Mutating a helical minibinder against septicolysin

A tryptophan near the C-terminus of the septicolysin sequence was the landmark of this site, offering a broad ring for a 72-residue minibinder to pack against amid many charged side chains. All structures and binding effects described here were computed, and only experiments could confirm them.

Target sequence: MRLAEALILRADLDKSITDLKNRIVNNSLVQDGTKPAEDPERLFTELYAKIQELEDLIVRINSTNLAVKTDSGLSITSAIAKRDSLEKLHRILDAVSSHANTTVNRYSKTEILNVATVDIVALRKKIDKLAKERREIDVQIQAANWTNELV

Starting binder: SEEEKEIKDQIKIREKAIKIIKDALNGKDIEYYRNFAEASGVDPDDEESMKEFLEFHENGLKGAKKKLKEVQ

Folding the sequences together gives this model.
């Protein structure tokens, strides 16, 4: 199975587990002298099997992400960490740039101006570079997910 | 052919991914999307990243459908 398929299967298993939980809850308590619509013992057996299947799949996905490399030569795990670091840095620089660029002092009686202590032009340029690098890594991760098989 | 089967399987997977992402952009089944997007190199909480992820799959689907016609 492709790694990309495995990611969808992981989501499907989690959704099935949630469905089983709701069905067990709905069948766990009945009026004395009645039967539940579904046998809770059967539902628990299915739940335990699905939980084990999900656990095994998560281990295989993580093992594949460590073993498979993107076109840049990073493992998928390393590429994801780098992408997340670029996103965090991008958000921080955006906040700094936005705050430093919002200074207006037209109505101060002393005409004391607020001034940026950072180079806003340089920050904007760095922000654009980070966005480009993040998009390039995203494409590489997504391509690696489609071209590699789950181990 | 084995190649044709693999392209059809890719089309099916891409169509499912597109539906998951579109539903999440409309506020539907967000937890399902988050589980799908985990470790995919996509920020599940950023709408722009979600739209880029959708475009990635839509472009891949278009390319896969074109390639299928070439091998049939």
């Amino acid at each position: 199975m492709r790694l990309a398929e495995a990611l969808i299967l992981r989501a499907d298993l989690d959704k099935s587990i949630t469905d089983l939980k709701n069905r067990i809850v709905n069948n766990s308590l009945v009026q004395d002298g009645t039967k539940p619509a579904e046998d809770p013992e059967r539902l628990f057996t299915e739940l335990y099997a699905k939980i084990q299947e999900l656990e095994d799949l998560i281990v295989r996905i993580n093992s594949t992400n460590l073993a498979v490399k993107t076109d840049s030569g990073l493992s998928i795990t390393s590429a994801i960490a780098k992408r997340d670091s670029l996103e965090k840095l991008h958000r921080i620089l955006d906040a700094v740039s936005s705050h430093a660029n919002t200074t207006v002092n037209r109505y101060s009686k002393t005409e004391i101006l607020n001034v940026a202590t950072v180079d806003i032009v340089a920050l904007r340029k760095k922000i654009d570079k980070l966005a480009k690098e993040r998009r390039e890594i995203d494409v590489q991760i997504q391509a690696a997910n489609w071209t590699n098989e789950l181990v | 052919s084995e190649e044709e089967k693999e392209i059809k399987d890719q089309i099916k997977i891409r169509e499912k991914a597109i539906k998951i992402i579109k539903d999440a952009l409309n506020g539907k089944d967000i937890e399902y999307y988050r589980n799908f997007a985990e470790a995919s190199g996509v920020d599940p909480d950023d709408e722009e990243s979600m739209k880029e992820f959708l475009e990635f799959h839509e472009n891949g689907l278009k390319g896969a459908k074109k390639k299928l016609k070439e091998v049939q």

In the starting model, the target's W146 was surrounded by Q10, I13 and R14 from the binder's first helix and F56 and H57 from its third. The binder's second helix lay along the target stretch from L7 to K15, and the following loop reached toward the target's E87 and R91. Each design was made from the best design so far.

The first design, Q10->V in the binder's first helix, was predicted to bind worse. Glutamine had rested against the target's W146, whereas the valine version could not be placed reliably on the target. A shorter, beta-branched side chain may have reached the ring poorly, and valine is also less comfortable in a helix.

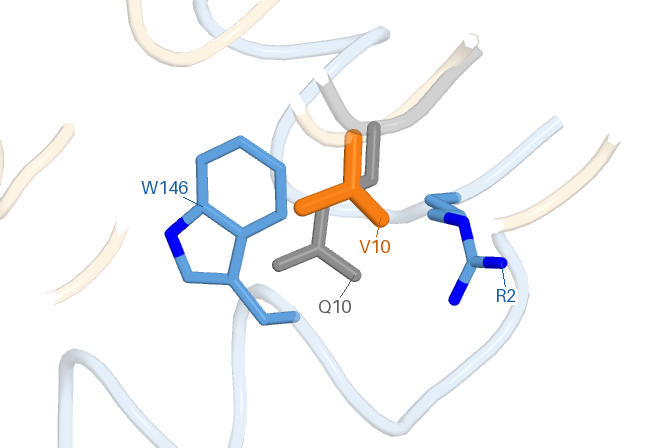
Binder Q10->V beside target R2 and W146, with the old side chain in gray, the new one in orange and target residues in blue. These views use one predicted model apiece and draw its polar contacts as dashes; the discussion ignores those that don't recur across predictions.

F56->H, in the third helix, underperformed in silico. Phenylalanine had packed against the target's Q142 and W146, and with histidine the binding arrangement became uncertain. The smaller, more polar ring probably covered that surface less well.

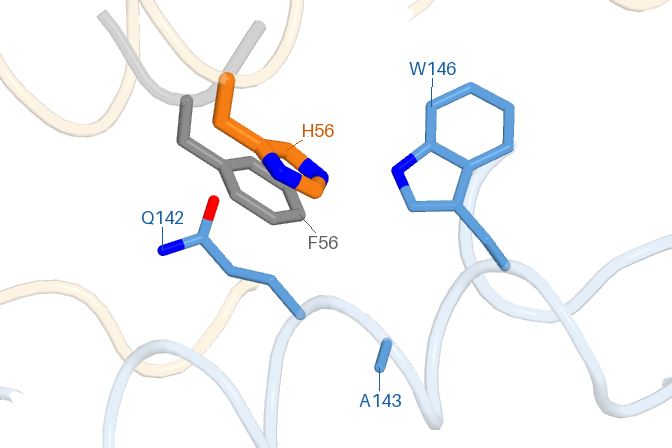
Binder F56->H with target Q142, A143 and W146.

Pairing E38->S in the loop with F56->D was predicted to destabilize the complex. The binder's E38 had leaned on the target's R10 and shared a backbone hydrogen bond with it. No dependable model of the new contacts emerged. Putting a charge where F56 had met the target's tryptophan looked costly, but neither mutation was tested alone.

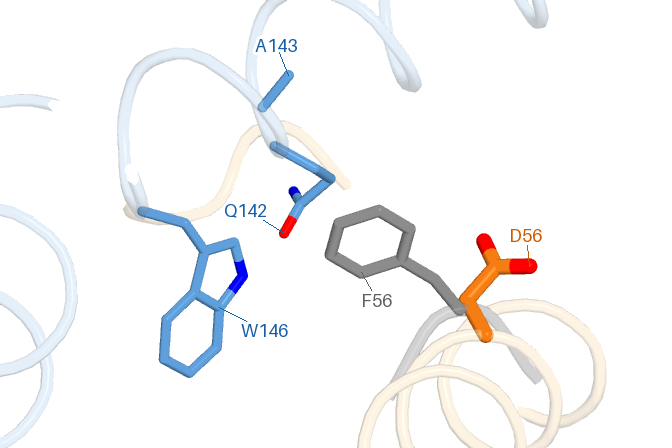
Binder F56->D with target Q142, A143 and W146.

With F56->Y, the design was expected to be a weaker binder, and its position on the target was unresolved. Tyrosine keeps the ring that had touched the target's Q142 and W146 and adds only a hydroxyl. Since every replacement here added polarity, the position seemed to prefer a purely nonpolar side chain.

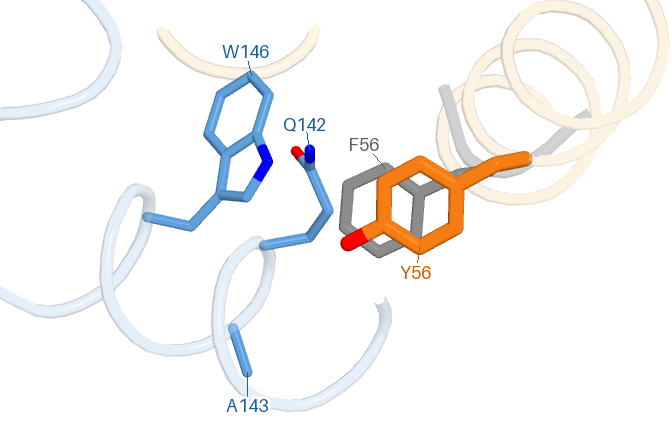
Binder F56->Y with target Q142, A143 and W146.

Q10->I together with I13->Y, both in the first helix, was predicted to bind far worse. Both original residues had touched the target's W146, and I13 had also met its E5. The variant had no trustworthy placement. Crowding by tyrosine and beta-branching at position 10 were both plausible causes, and could not be separated.

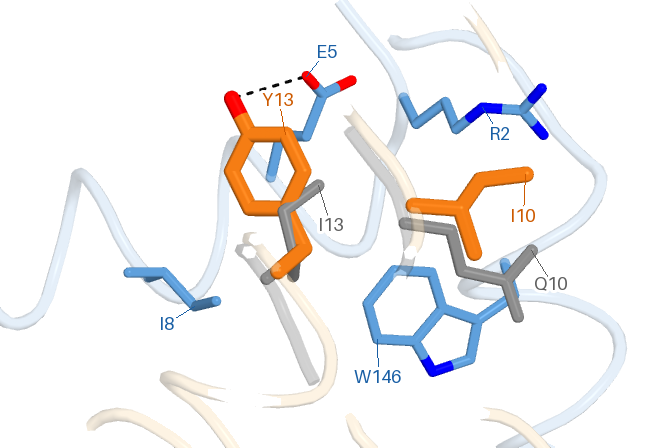
Binder Q10->I and I13->Y with target R2, E5, I8 and W146.

The combination of N35->D in the second helix and F53->G in the third underperformed in silico. N35 had packed against the target's A11 and D14, with a hydrogen bond to D14 and a backbone hydrogen bond to R10, while F53 had rested on the target's Q142. The new complex was too uncertain to read. Aspartate may have repelled D14, and glycine may have loosened the helix.

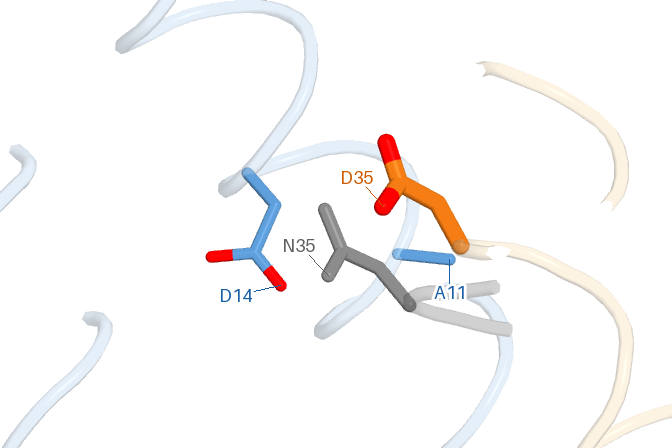
Binder N35->D with target A11 and D14.

A design with I13->H in the first helix and S49->D in the third was expected to be a much weaker binder. It gave up the nonpolar isoleucine beside the target's W146 and put an acid where serine had grazed the target's E87 and R134. Poorer packing or repulsion from E87 could have contributed, but there was no reliable structure to check.

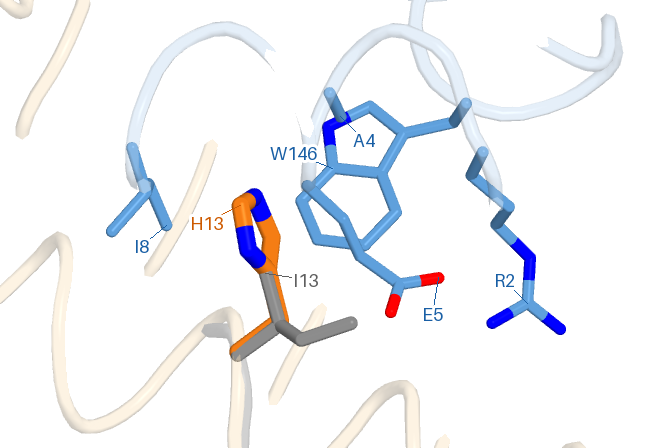
Binder I13->H, overlaid on the earlier design's pose, with target R2, A4, E5, I8 and W146.

A39->S, in the loop after the second helix, was predicted to stabilize the complex. Alanine had only brushed the target's R10, N65, I80 and N145. With serine, this position formed a backbone hydrogen bond with N145, and the binder's Y32 gained packing against the target's D12. A small polar residue may have helped the loop settle into these largely polar surroundings. This became the best design so far, and S39 was carried forward.

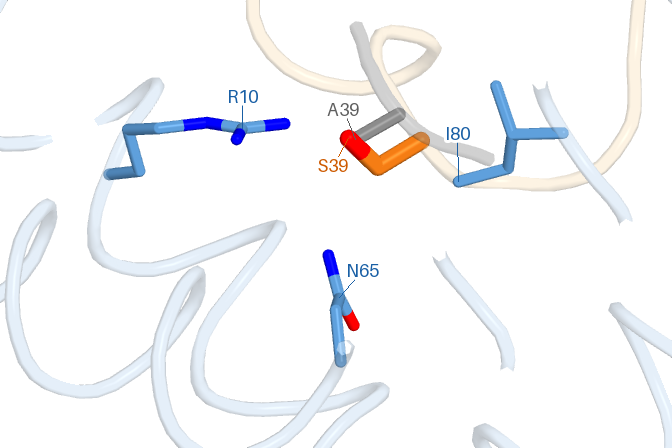
Binder A39->S with target R10, N65 and I80.

On that background, Y32->R in the second helix was predicted to bind worse. Tyrosine had lain across the target's A11, D12 and K15 and hydrogen-bonded to D12. Arginine kept the packing with A11 and K15 and formed a salt bridge with D12, but it also brought a positive charge close to K15. That repulsion, along with the missing ring, probably outweighed the new ion pair.

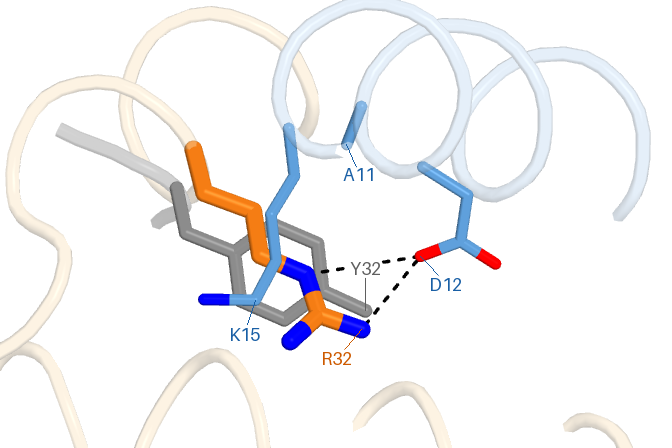
Binder Y32->R with target A11, D12 and K15.

F36->L in the second helix plus G41->E in the loop underperformed badly in silico. F36 had covered the target's hydrophobic L7 and I8, and G41 had shared a backbone hydrogen bond with the target's Q142. No convincing bound arrangement was found. Leucine may have covered too little, or the loop may have needed glycine's small size and flexibility.

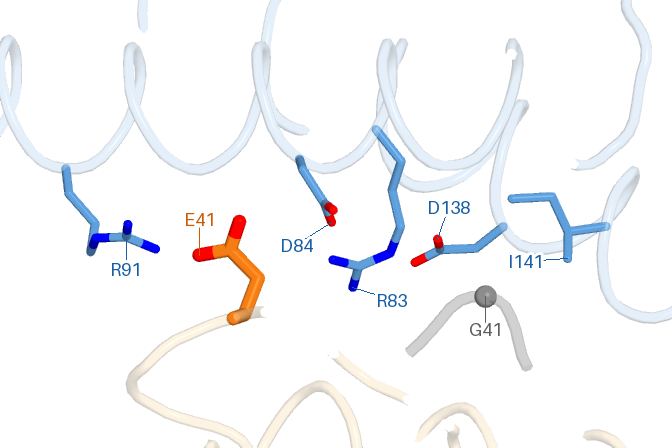
Binder G41->E, overlaid on the earlier design's pose, with target R83, D84, R91, D138 and I141.

Q10->E was predicted to bind about as well as the best design so far and was not kept. Glutamate lay against the target's W146 as glutamine had, although the binder's E52 lost its packing with the target's R135. Set beside the valine and isoleucine designs, this suggested that length and shape mattered more than charge at position 10.

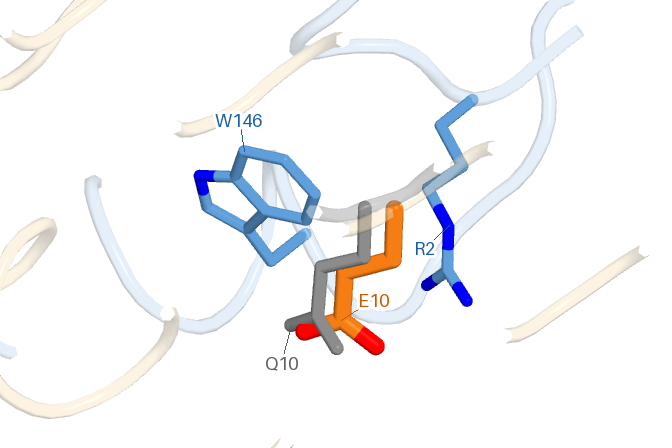
Binder Q10->E with target R2 and W146.

I20->M, in the first helix, performed about the same in silico and was also left behind. Isoleucine had only skimmed the target's I8, and methionine made similarly faint contact with I8 and A11. The position seemed too peripheral for this hydrophobic swap to matter.

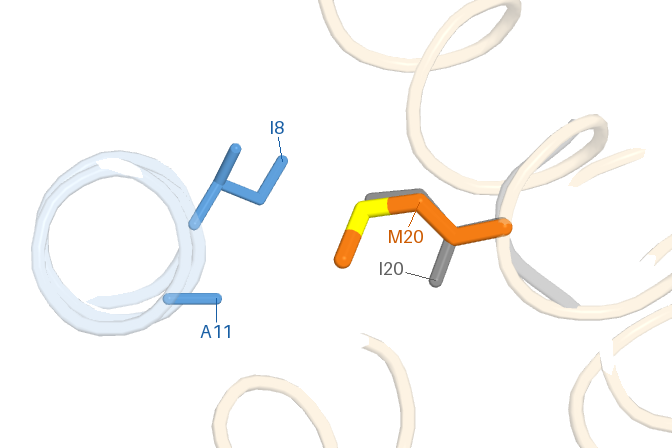
Binder I20->M with target I8 and A11.

F36->N was predicted to destabilize the complex severely, and the binder's placement became unreliable. A small polar amide is a poor substitute for a phenyl ring against the target's L7 and I8. Both this and the earlier leucine design were consistent with a need for a large hydrophobic side chain, though only this one isolated the position.

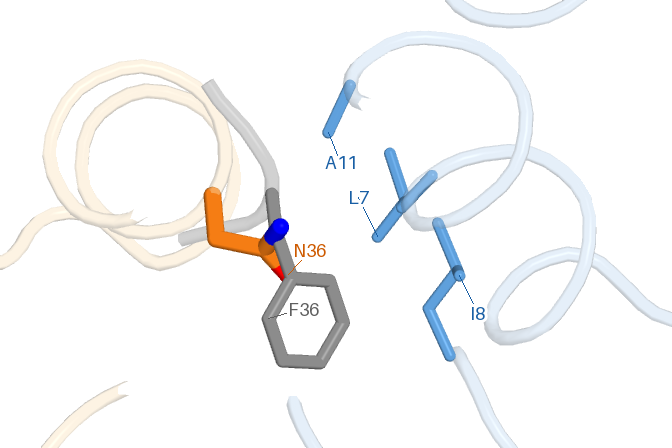
Binder F36->N with target L7, I8 and A11.

The F53->M design was expected to be a far weaker binder. The third-helix ring that had rested on the target's Q142 became a flexible chain, and no credible complex resulted. Hydrophobicity alone was apparently not enough here.

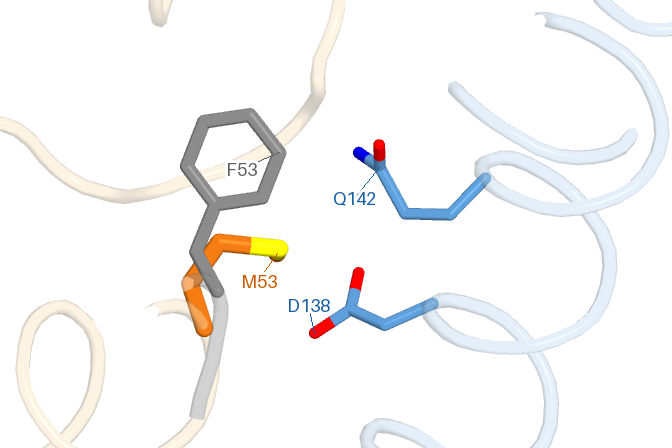
Binder F53->M with target D138 and Q142.

F53->T likewise underperformed by a wide margin in silico, leaving the new contacts undefined. Short, beta-branched threonine may have fallen short of the target's Q142 or weakened the binder's helix.

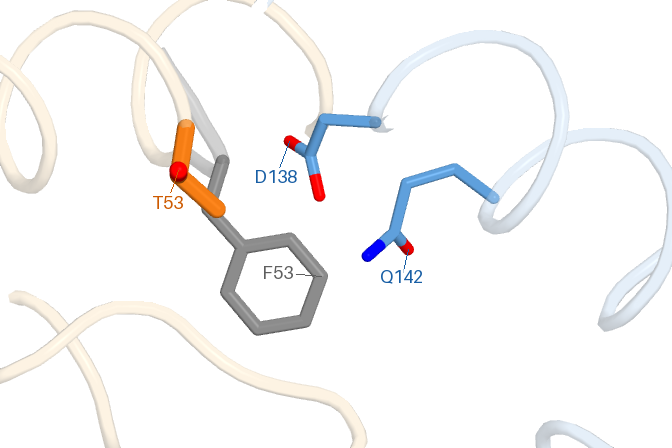
Binder F53->T with target D138 and Q142.

The loop mutation S40->N was predicted to bind much worse. Serine had made only glancing contact with the target's L7, I141, Q142 and N145, and the variant could not be positioned with confidence, so the contacts did not explain so large an effect. There may have been too little room for asparagine.

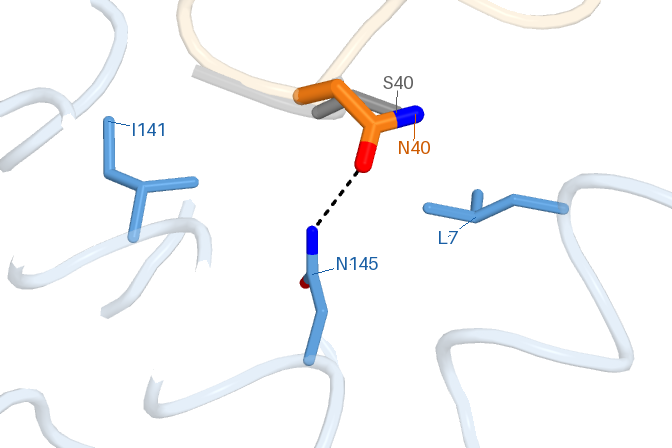
Binder S40->N with target L7, I141 and N145.

F53->L was predicted to destabilize the complex greatly, again without a dependable bound structure. Leucine is hydrophobic and suits helices, so the result pointed toward the flat shape of the ring, whether for meeting the target's Q142 or for supporting the binder's own fold.

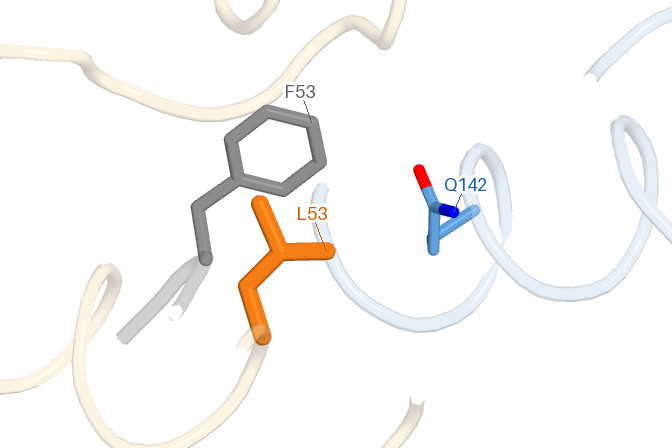
Binder F53->L with target Q142.

D43->N in the loop, combined with F53->H, strongly outperformed the best design so far in silico, and both mutations were kept. Aspartate had sat close to the like-charged E87 of the target, whereas asparagine packed against E87 and hydrogen-bonded to it. Histidine retained a flat ring but made only faint contact with the target's Q142. In the loop, S39 gained a backbone hydrogen bond with the target's N65, while S40 gained one with the target's N145 and packed against its L7. Packing was lost between binder E52 and target R135, and between binder H57 and target W146. Turning a repulsion into a hydrogen bond was an attractive explanation, but neither mutation was tried alone, so the credit belonged to the pair.

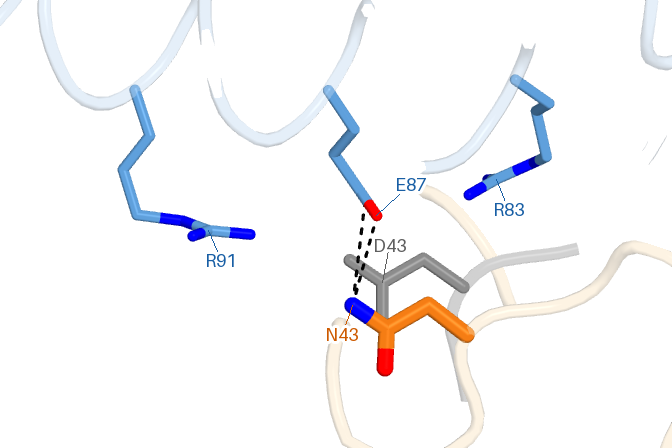
Binder D43->N with target R83, E87 and R91.

That design was the best overall. It carried A39->S, D43->N and F53->H, had a confidently modelled interface, and was predicted to bind far better than the starting binder.

Final binder: SEEEKEIKDQIKIREKAIKIIKDALNGKDIEYYRNFAESSGVNPDDEESMKEHLEFHENGLKGAKKKLKEVQ

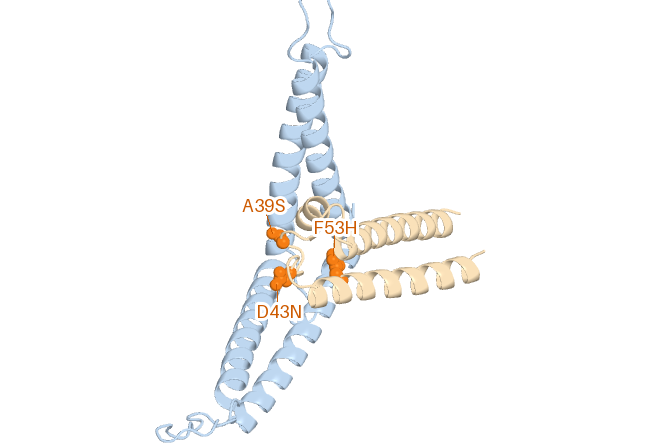
The whole final complex, with the target in pale blue, the binder in pale orange and the side chains that differ from the start as orange spheres.

Taken together, the predictions favored keeping nonpolar cover on two parts of the target. Around its W146 and Q142, that meant isoleucine at binder position 13 and phenylalanine at 56, supported by R14 and by glutamine or glutamate at 10. Over the target's L7 and I8, it meant phenylalanine at 36. Nearby, the binder's Y32 and N35 supplied hydrogen bonds to the target's D12 and D14. Binder K16, D29 and E52 formed salt bridges with target D12, K15 and R134 respectively, though their importance was never tested.

In the binder's loop, the predictions favored small residues at 39 to 41, namely serine, serine and glycine, with backbone hydrogen bonds to the target. They also favored a neutral hydrogen-bond donor at 43 facing the target's E87, paired with a histidine ring at 53. They argued against polar replacements at 13, 36 and 56, beta-branching at 10, extra bulk at 40, side chains without a ring at 53, and charges placed beside like charges on the target, even when a salt bridge came with them.